# Substitutions in a minibinder against a fungal AP complex subunit sigma

The target was the AP complex subunit sigma from fungi.

Target sequence: MSIKYLFLLSRQGKIRLAKWYDTISQKEKGKITRELSTLILSRRAKMCNVLEYKDMKIVYRRYASLFFIVGIESGDNELLALEIIHRFVEQMDKMYGNVCELDIIFGFDKAYHILDELLLDGYIQESSKKEVLRRVGQQDELENMDELDQILA

Starting binder sequence: SDEPIRRVIRFLRRAGDPVLERLARKAQRILEAGGNALFRTLQMLYRLLRHPRLSPRQRRIAKEAARMLLDYVDRNGLFQELMRFRRANR

Predicted complex (target, then binder):
């Protein structure tokens, strides 16, 4: 079972991140993103998070004001696609702390890195492991105020 | 257009919070300096939102300010320019 592509789509219909694991022309990539954006944004919240698109199965989930969209073959197990979405969200939350859309925009290299750890050429990697938690901001209050002053200087 | 940044400045100042007032003053200076003011203001808001010492109220208000600017970016088709700015200013 392999993932053919993965997108992060804003509620306004803008692609924030895209990874293509299949060979697809730029024209077809544009068509796919446009058509899936329309289909997914028009769906009511109650509707099933799986839909058919051409001869693909599209699995999606909403989190952090973004739609996480995964394309797989029609005969493939959609539960594995949901697991990839879950792991991606989980790893991003660990990396960023309560991940938000701006993290994808301003920290997109880290998001792509996480995705590359989860998927190799569209295949789920068994070696994805718990990240060692970084103790970021073990700074005292004075150091934190210095950071604020630097940002606002 | 300067209007989205000016709207954010007014929004931040209405909060009555000393930190958000400093944020509004910085946004004003960025606006007056010109050049990529929209993207520089959005980048500043992002950096601030990652600051560990913001109160929950300060964080909510800064988040809304960032949303206002990002909505403007989306409505005006500026997202690819934002990504080019981000690459150049890593």
């Amino acid at each position: 079972m392999s993932i053919k592509y993965l997108f992060l789509l804003s509620r306004q219909g803008k692609i924030r991140l895209a990874k293509w694991y299949d060979t697809i022309s730029q024209k077809e990539k544009g068509k796919i993103t446009r058509e899936l954006s329309t289909l997914i944004l028009s769906r009511r919240a109650k509707m099933c998070n799986v839909l058919e698109y051409k001869d693909m199965k599209i699995v999606y989930r909403r989190y952090a004001s973004l739609f996480f969209i995964v394309g797989i073959e029609s005969g493939d197990n959609e539960l594995l696609a949901l697991e990839i979405i879950h792991r991606f969200v989980e790893q991003m939350d660990k990396m960023y702390g309560n991940v938000c859309e701006l993290d994808i925009i301003f920290g997109f290299d880290k998001a792509y890195h996480i995705l590359d750890e989860l998927l190799l050429d569209g295949y789920i990697q068994e070696s994805s492991k718990k990240e060692v938690l970084r103790r970021v901001g073990q700074q005292d209050e004075l150091e934190n105020m210095d950071e604020l002053d630097q940002i606002l200087a | 257009s300067d209007e989205p940044i000016r709207r954010v400045i007014r929004f931040l100042r209405r909060a009555g919070d000393p930190v958000l007032e400093r944020l509004a003053r910085k946004a004003q200076r960025i606006l007056e300096a010109g050049g990529n003011a929209l993207f520089r203001t959005l980048q500043m808001l992002y950096r601030l939102l990652r600051h560990p010492r913001l109160s929950p109220r300060q964080r909510r208000i800064a988040k809304e300010a960032a949303r206002m600017l990002l909505d403007y970016v989306d409505r005006n088709g500026l997202f690819q320019e934002l990504m080019r700015f981000r690459r150049a200013n890593r």

All structures and effects on binding were computed with a model, not measured.

## Trial 1: L42Y/H51N

In the starting binder, L42 in helix 3 lay against target F106. Loop residue H51 touched target N144, E147 and L148, hydrogen bonding to the backbones of N144 and L148. L42Y/H51N scored far below the start, and the binder could no longer be placed reliably. Tyrosine may have crowded F106, or asparagine may have covered too little surface; the paired change could not distinguish these.

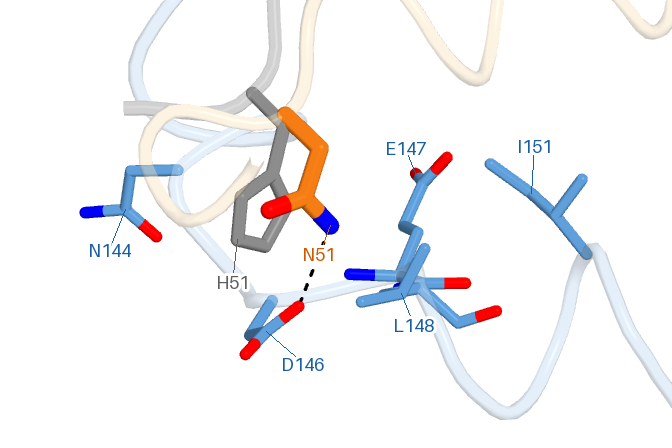
H51N is shown with the old side chain in gray, the new one in orange, and target residues including N144, E147 and L148 in blue. Here and below, any dashes link polar atoms that lie close in one sampled model; only those that persist from model to model count as bonds in the text.

## Trial 2: R50Y

Binder R50 in helix 3 formed a salt bridge with target D103, rested on Y96 and hydrogen bonded to the backbones of Y96 and G97. With R50Y, the modelled interaction got much weaker. No dependable pose emerged, probably because a rigid, neutral ring could not reproduce arginine's charge and multiple hydrogen bonds.

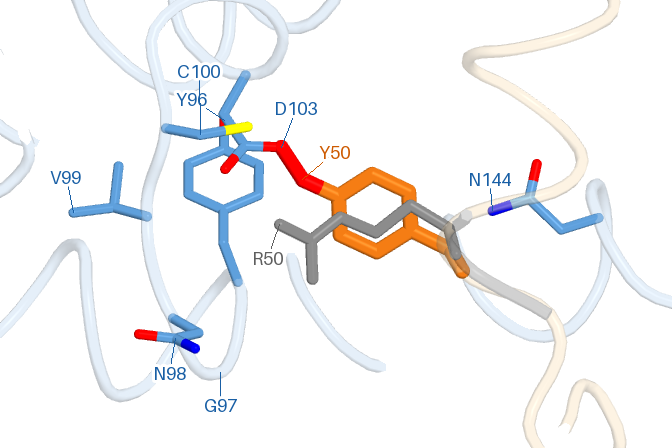
R50Y is shown with target residues including Y96, G97 and D103.

## Trial 3: L23I/L82Y

Two binder leucines were replaced: L23 in helix 2, which touched target L152, and L82 in helix 5, which touched target I105. The variant ranked far worse than the start. Its pose was too uncertain to reveal whether the branching of isoleucine or the bulk of tyrosine was responsible.

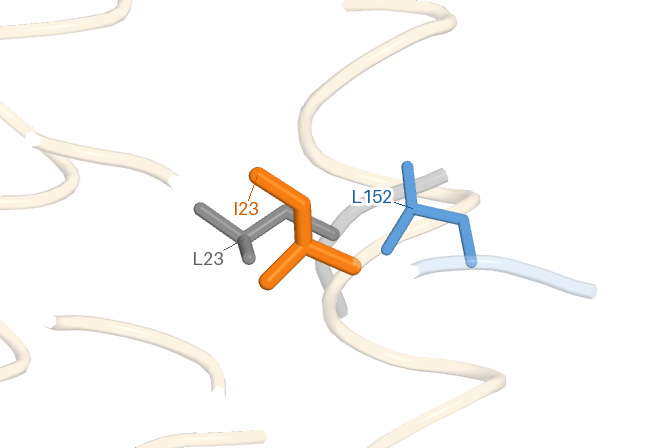
L23I is shown beside target L152.

## Trial 4: R53K/M83F

Before these substitutions, binder loop residue R53 contacted target N144, and M83 in helix 5 contacted target F108. The pair scored below the start. K53 only grazed target L152, while F83 stayed on F108. The pose shifted, with binder R22 losing its salt bridge to target D149 and binder L23 moving from target L152 to I151. That rearrangement may explain the drop, though either substitution could have caused it.

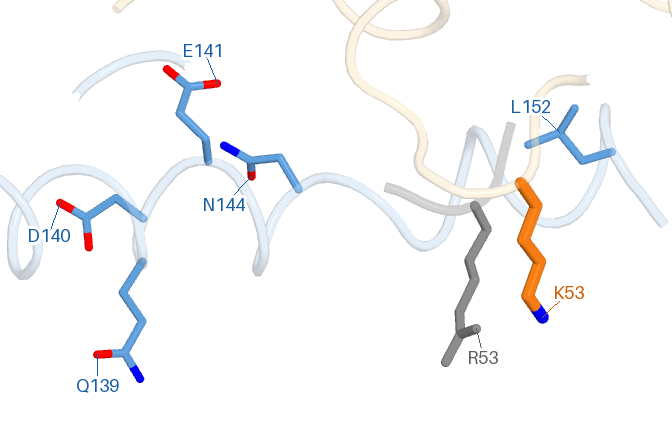
R53K is shown with target residues including N144 and L152.

## Trial 5: D74Q

Binder D74 in helix 4 lay against target K14 and formed a salt bridge with R16, while sitting near the like-charged E101. D74Q was expected to reduce affinity sharply, and it left the complex without a reliable pose. Attraction to the two basic target residues apparently mattered more than any repulsion from E101.

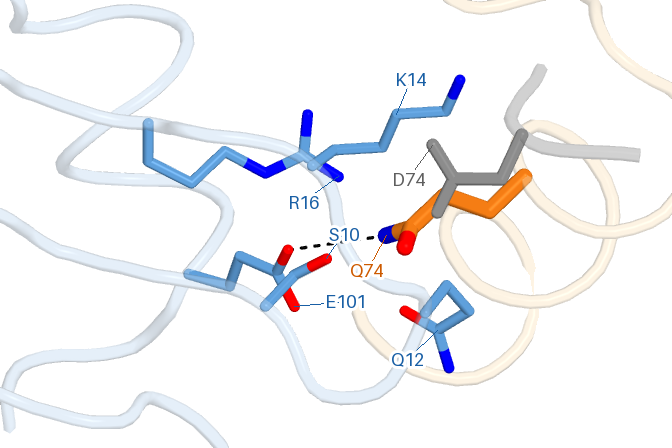
D74Q is shown with target residues including K14, R16 and E101.

## Trial 6: R50S

Serine replaced binder R50, the helix 3 arginine that engaged target Y96, G97 and D103. This design ranked worse than the start. S50 scarcely reached D103, and binder Y46 lost its hydrogen bond to that residue. Binder K63 gained contacts with target N98 and C100, as did binder A66 with target L102. Serine and tyrosine both removed the charge, but the small serine perhaps cost less because it left room for these neighbors to settle in.

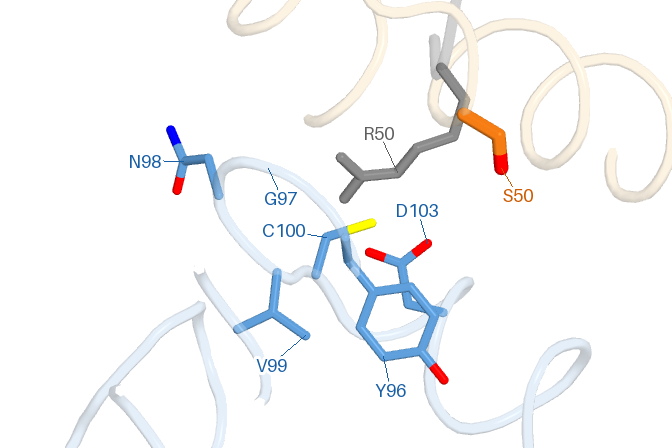
R50S is shown with target Y96 through C100 and D103.

## Trial 7: R86L

R86L changed a binder residue in helix 5 that lay against target F106 and F108. The variant scored far above the start and became the best design so far. L86 packed against target I105 and F106, while binder R87 took up contact with F108 and binder L82 left I105. Leucine probably suited this hydrophobic patch because it could pack there without drawing a charged group out of water.

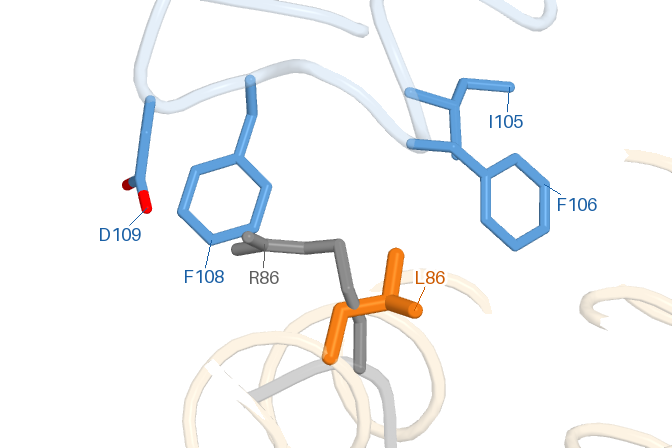
R86L is shown with target I105, F106, F108 and D109.

## Trial 8: L42M/R67E

In the R86L binder, L42 in helix 3 contacted target F106, and R67 in helix 4 only brushed target E101. L42M/R67E made the modelled interaction stronger, and both substitutions joined R86L in the best design so far. M42 stayed on F106, and E67 had only marginal contact with target L102. Elsewhere, binder L48 met target L148, binder K63 met target C100, and binder R50 added a hydrogen bond to the target N98 backbone. Flexible methionine or the reversed charge may have helped the helices seat, but neither was tested alone.

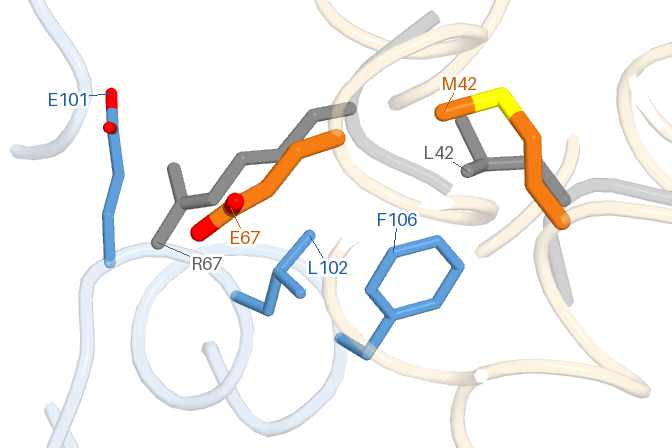
L42M/R67E is shown with target E101, L102 and F106.

## Trial 9: L48I

Binder L48 in helix 3, now resting on target L148, was changed to isoleucine. The result scored level with the best design so far and was not kept. I48 contacted target I151 instead, so one hydrophobic contact seems to have replaced another of similar value.

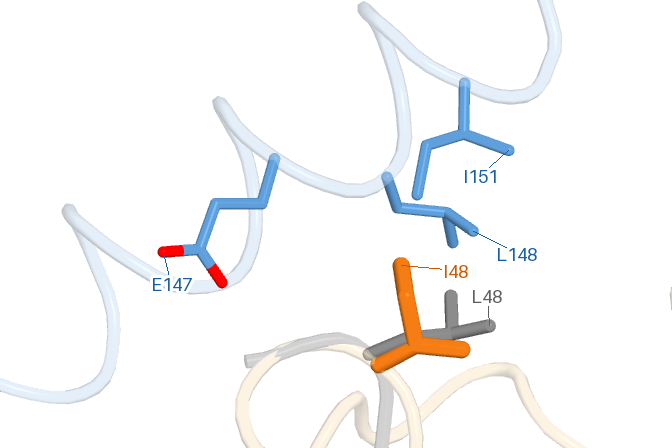
L48I is shown with target E147, L148 and I151.

## Trial 10: R47L/H51Y

Binder R47 in helix 3 formed a salt bridge with target E147, and loop residue H51 touched target L148. R47L/H51Y ranked far worse than the best design so far. With no trustworthy pose, the cause remained open: the larger ring at 51 may have fitted poorly, alone or together with a nonpolar residue at 47.

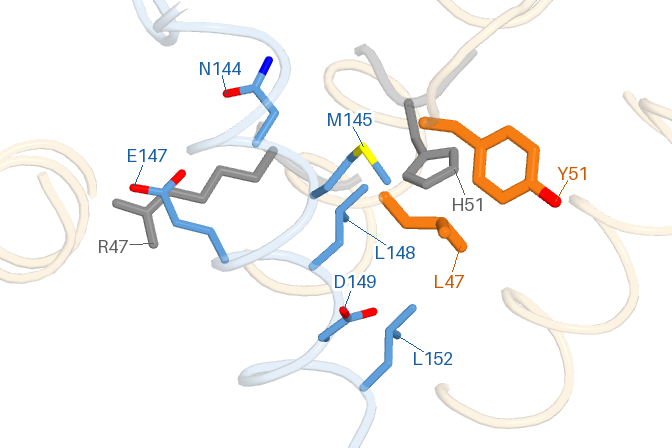
R47L/H51Y is shown with target residues including N144, E147 and L148.

## Trial 11: L48Q/L86R

These substitutions put polar side chains at binder L48, which touched target L148, and binder L86, which touched target I105 and F106. The modelled interaction got weaker. Q48 found no consistent partner, R86 returned to F106 and F108, and binder H51 lost contact with L148. Given trial 7, restoring arginine probably contributed, while the share due to glutamine was unknown.

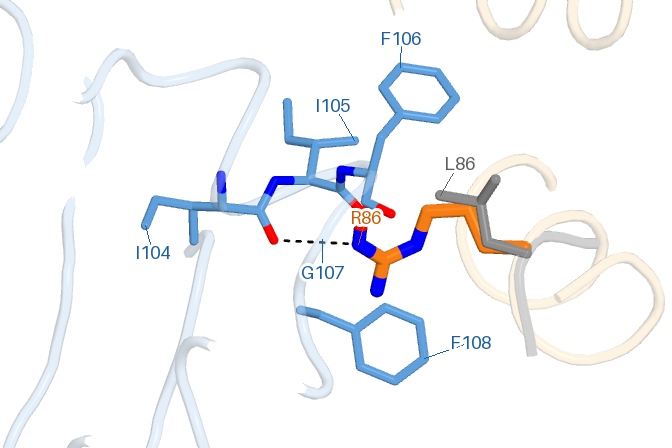
L86R is shown with target I104 through F108.

## Trial 12: F79V/R90F

Binder F79 in helix 5 lay across target R16 and I105, and the terminal R90 formed a salt bridge with target D109. F79V/R90F scored below the best design so far. V79 lost I105 and hardly reached R16, while F90 touched D109 without the charge pairing. Valine was plausibly too small to fill the ring's place, although its effect was not isolated.

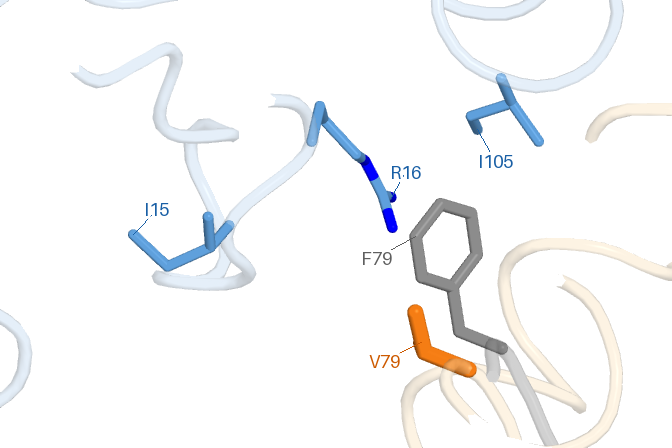
F79V is shown with target I15, R16 and I105.

## Trial 13: R22Y

Tyrosine replaced binder R22 in helix 2, which by now only skimmed target I151, L152 and A153. Predicted affinity was essentially unchanged, and R22 was retained. Y22 hydrogen bonded to target E147 and packed against E147 and I151, while binder K26 and H51 gained contacts with target N144 and M145, respectively. The contacts did not explain why these additions brought no benefit.

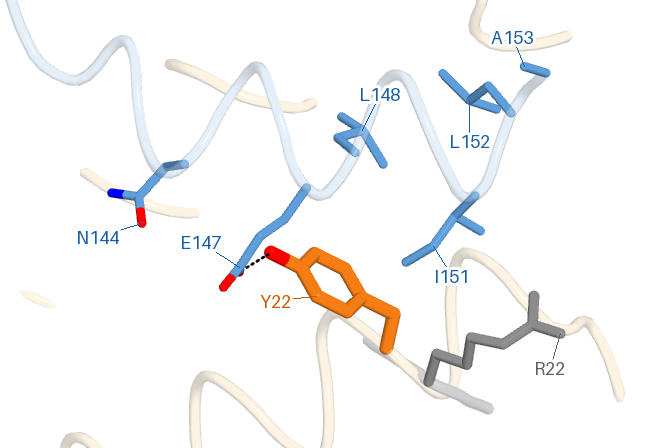
R22Y is shown with target residues including E147, I151 and L152.

## Trial 14: R53S/R90E

Both substitutions removed binder loop arginines: R53 lightly touched target L152, and R90 paired with target D109. The variant ranked alongside the best design so far and was not carried forward. S53 grazed target M145 and L148, and E90 placed a negative charge near D109. The terminal salt bridge was probably worth little, as is common at a mobile chain end.

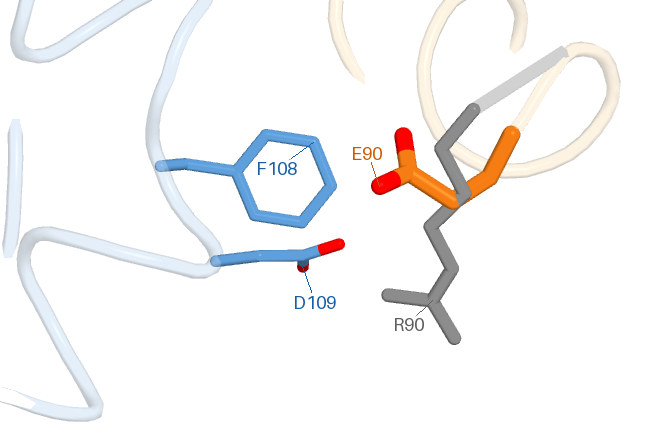
R90E is shown with target F108 and D109.

## Trial 15: L49F/H51I

Binder L49 in helix 3 had only slight contact with target L102, and loop residue H51 rested on target L148. L49F/H51I left the modelled interaction about as strong as before, so neither was adopted. F49 reached target C100, and I51 packed against target E147, L148 and I151. Nonpolar packing could apparently stand in for histidine, at least alongside F49.

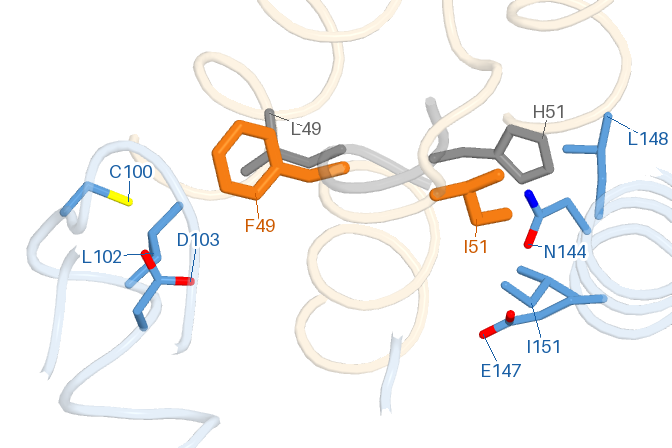
L49F/H51I is shown with target residues including C100, L102, L148 and I151.

## Trial 16: R47H

Histidine took the place of binder R47, the salt bridge partner of target E147. The design scored about the same as the best design so far, which stayed in place. H47 lost the bridge and only brushed target I151, while binder H51 regained packing and a backbone hydrogen bond with target N144. Either those contacts compensated or the bridge contributed little.

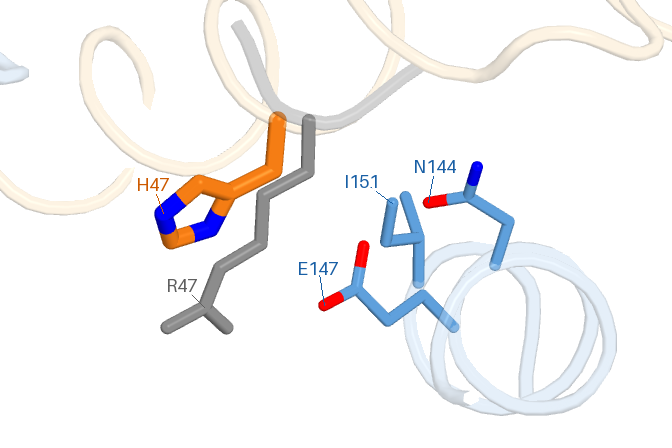
R47H is shown with target N144, E147 and I151.

## Trial 17: L23Y/L86W

Aromatic residues replaced binder L23, which grazed target I151, and binder L86, which sat on target I105 and F106. Together they were expected to reduce affinity relative to the best design so far. Y23 made no lasting contact, and W86 lost I105 but packed against F106 and hydrogen bonded to its backbone. The pose shifted, and binder L48 and H51 came away from target L148. Tryptophan may have been too bulky for the patch, though L23Y could also have contributed.

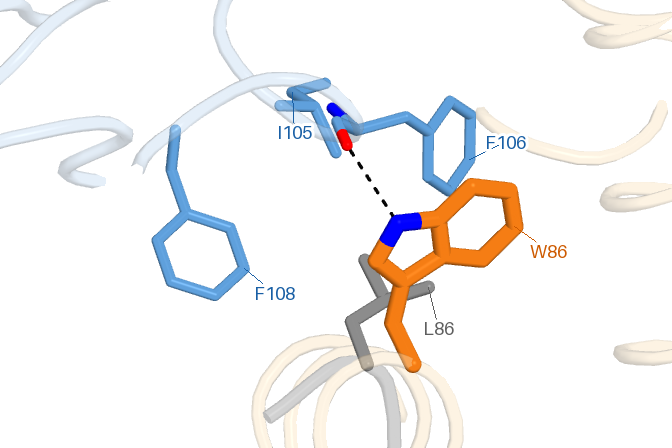
L86W is shown with target I105, F106 and F108.

## Trial 18: R47K

R47K kept a positive charge where binder helix 3 paired with target E147. The ranking hardly moved, and the substitution was not kept. K47 made no salt bridge and only skimmed target I151. Together with R47H, this suggested that the bridge to E147 was dispensable.

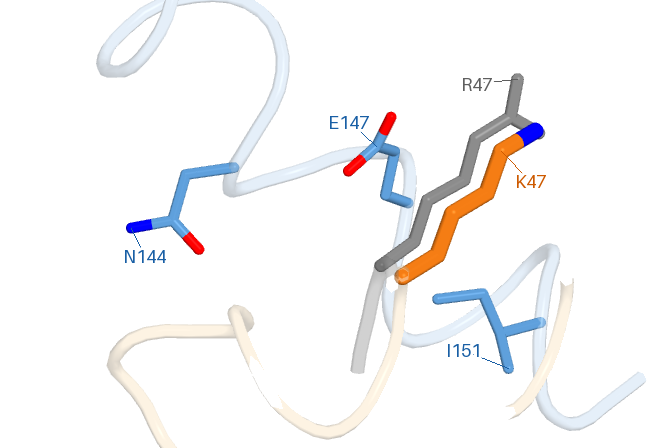
R47K is shown with target N144, E147 and I151.

## Final design: L42M/R67E/R86L

The best design overall came from trial 8 and carried L42M/R67E/R86L. It ranked far better than the start, and its interface was predicted with confidence.

Final binder sequence: SDEPIRRVIRFLRRAGDPVLERLARKAQRILEAGGNALFRTMQMLYRLLRHPRLSPRQRRIAKEAAEMLLDYVDRNGLFQELMRFLRANR

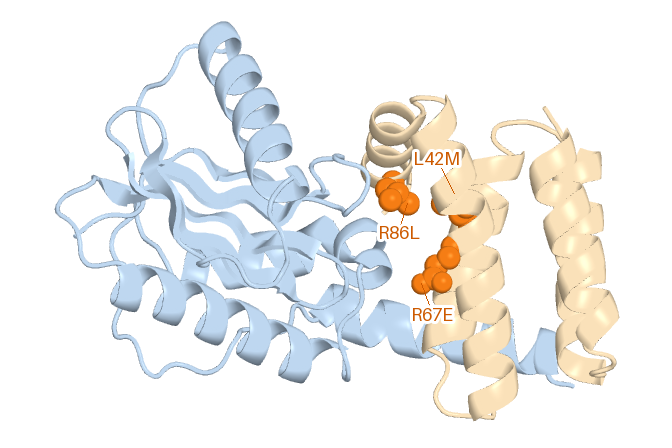
The final complex is shown with the target in pale blue, the binder in pale orange, and the side chains that differ from the start as orange spheres.

## What this target wants from a binder

The predictions favored nonpolar side chains over the target patch formed by L102, I105, F106 and F108. The clearest case was binder position 86, where leucine far outranked arginine. Binder M42, Y46, L70, F79 and M83 also covered this patch, although Y46 and L70 were never varied and M42 helped only as tested with E67. Designs carrying Y42, V79, Y82, F83 or W86 all ranked worse, each with a second substitution, which suggested caution with both added bulk and trimmed side chains here.

The predictions also favored two charged anchors on the binder: arginine at 50, facing target D103 and the backbone of Y96 to N98, and aspartate at 74, facing target K14 and R16. Every neutral replacement tried at these positions weakened the modelled interaction, making their loss the clearest thing to avoid.

Binder positions 22, 47, 48, 49, 53 and 90 each tolerated some change, and extra contacts there did not improve the ranking. Position 51 accepted isoleucine in one pair, whereas pairs containing asparagine or tyrosine ranked far worse. Overall, the predictions favored keeping both anchors and fitting hydrophobic side chains of suitable size around target I105 and F106.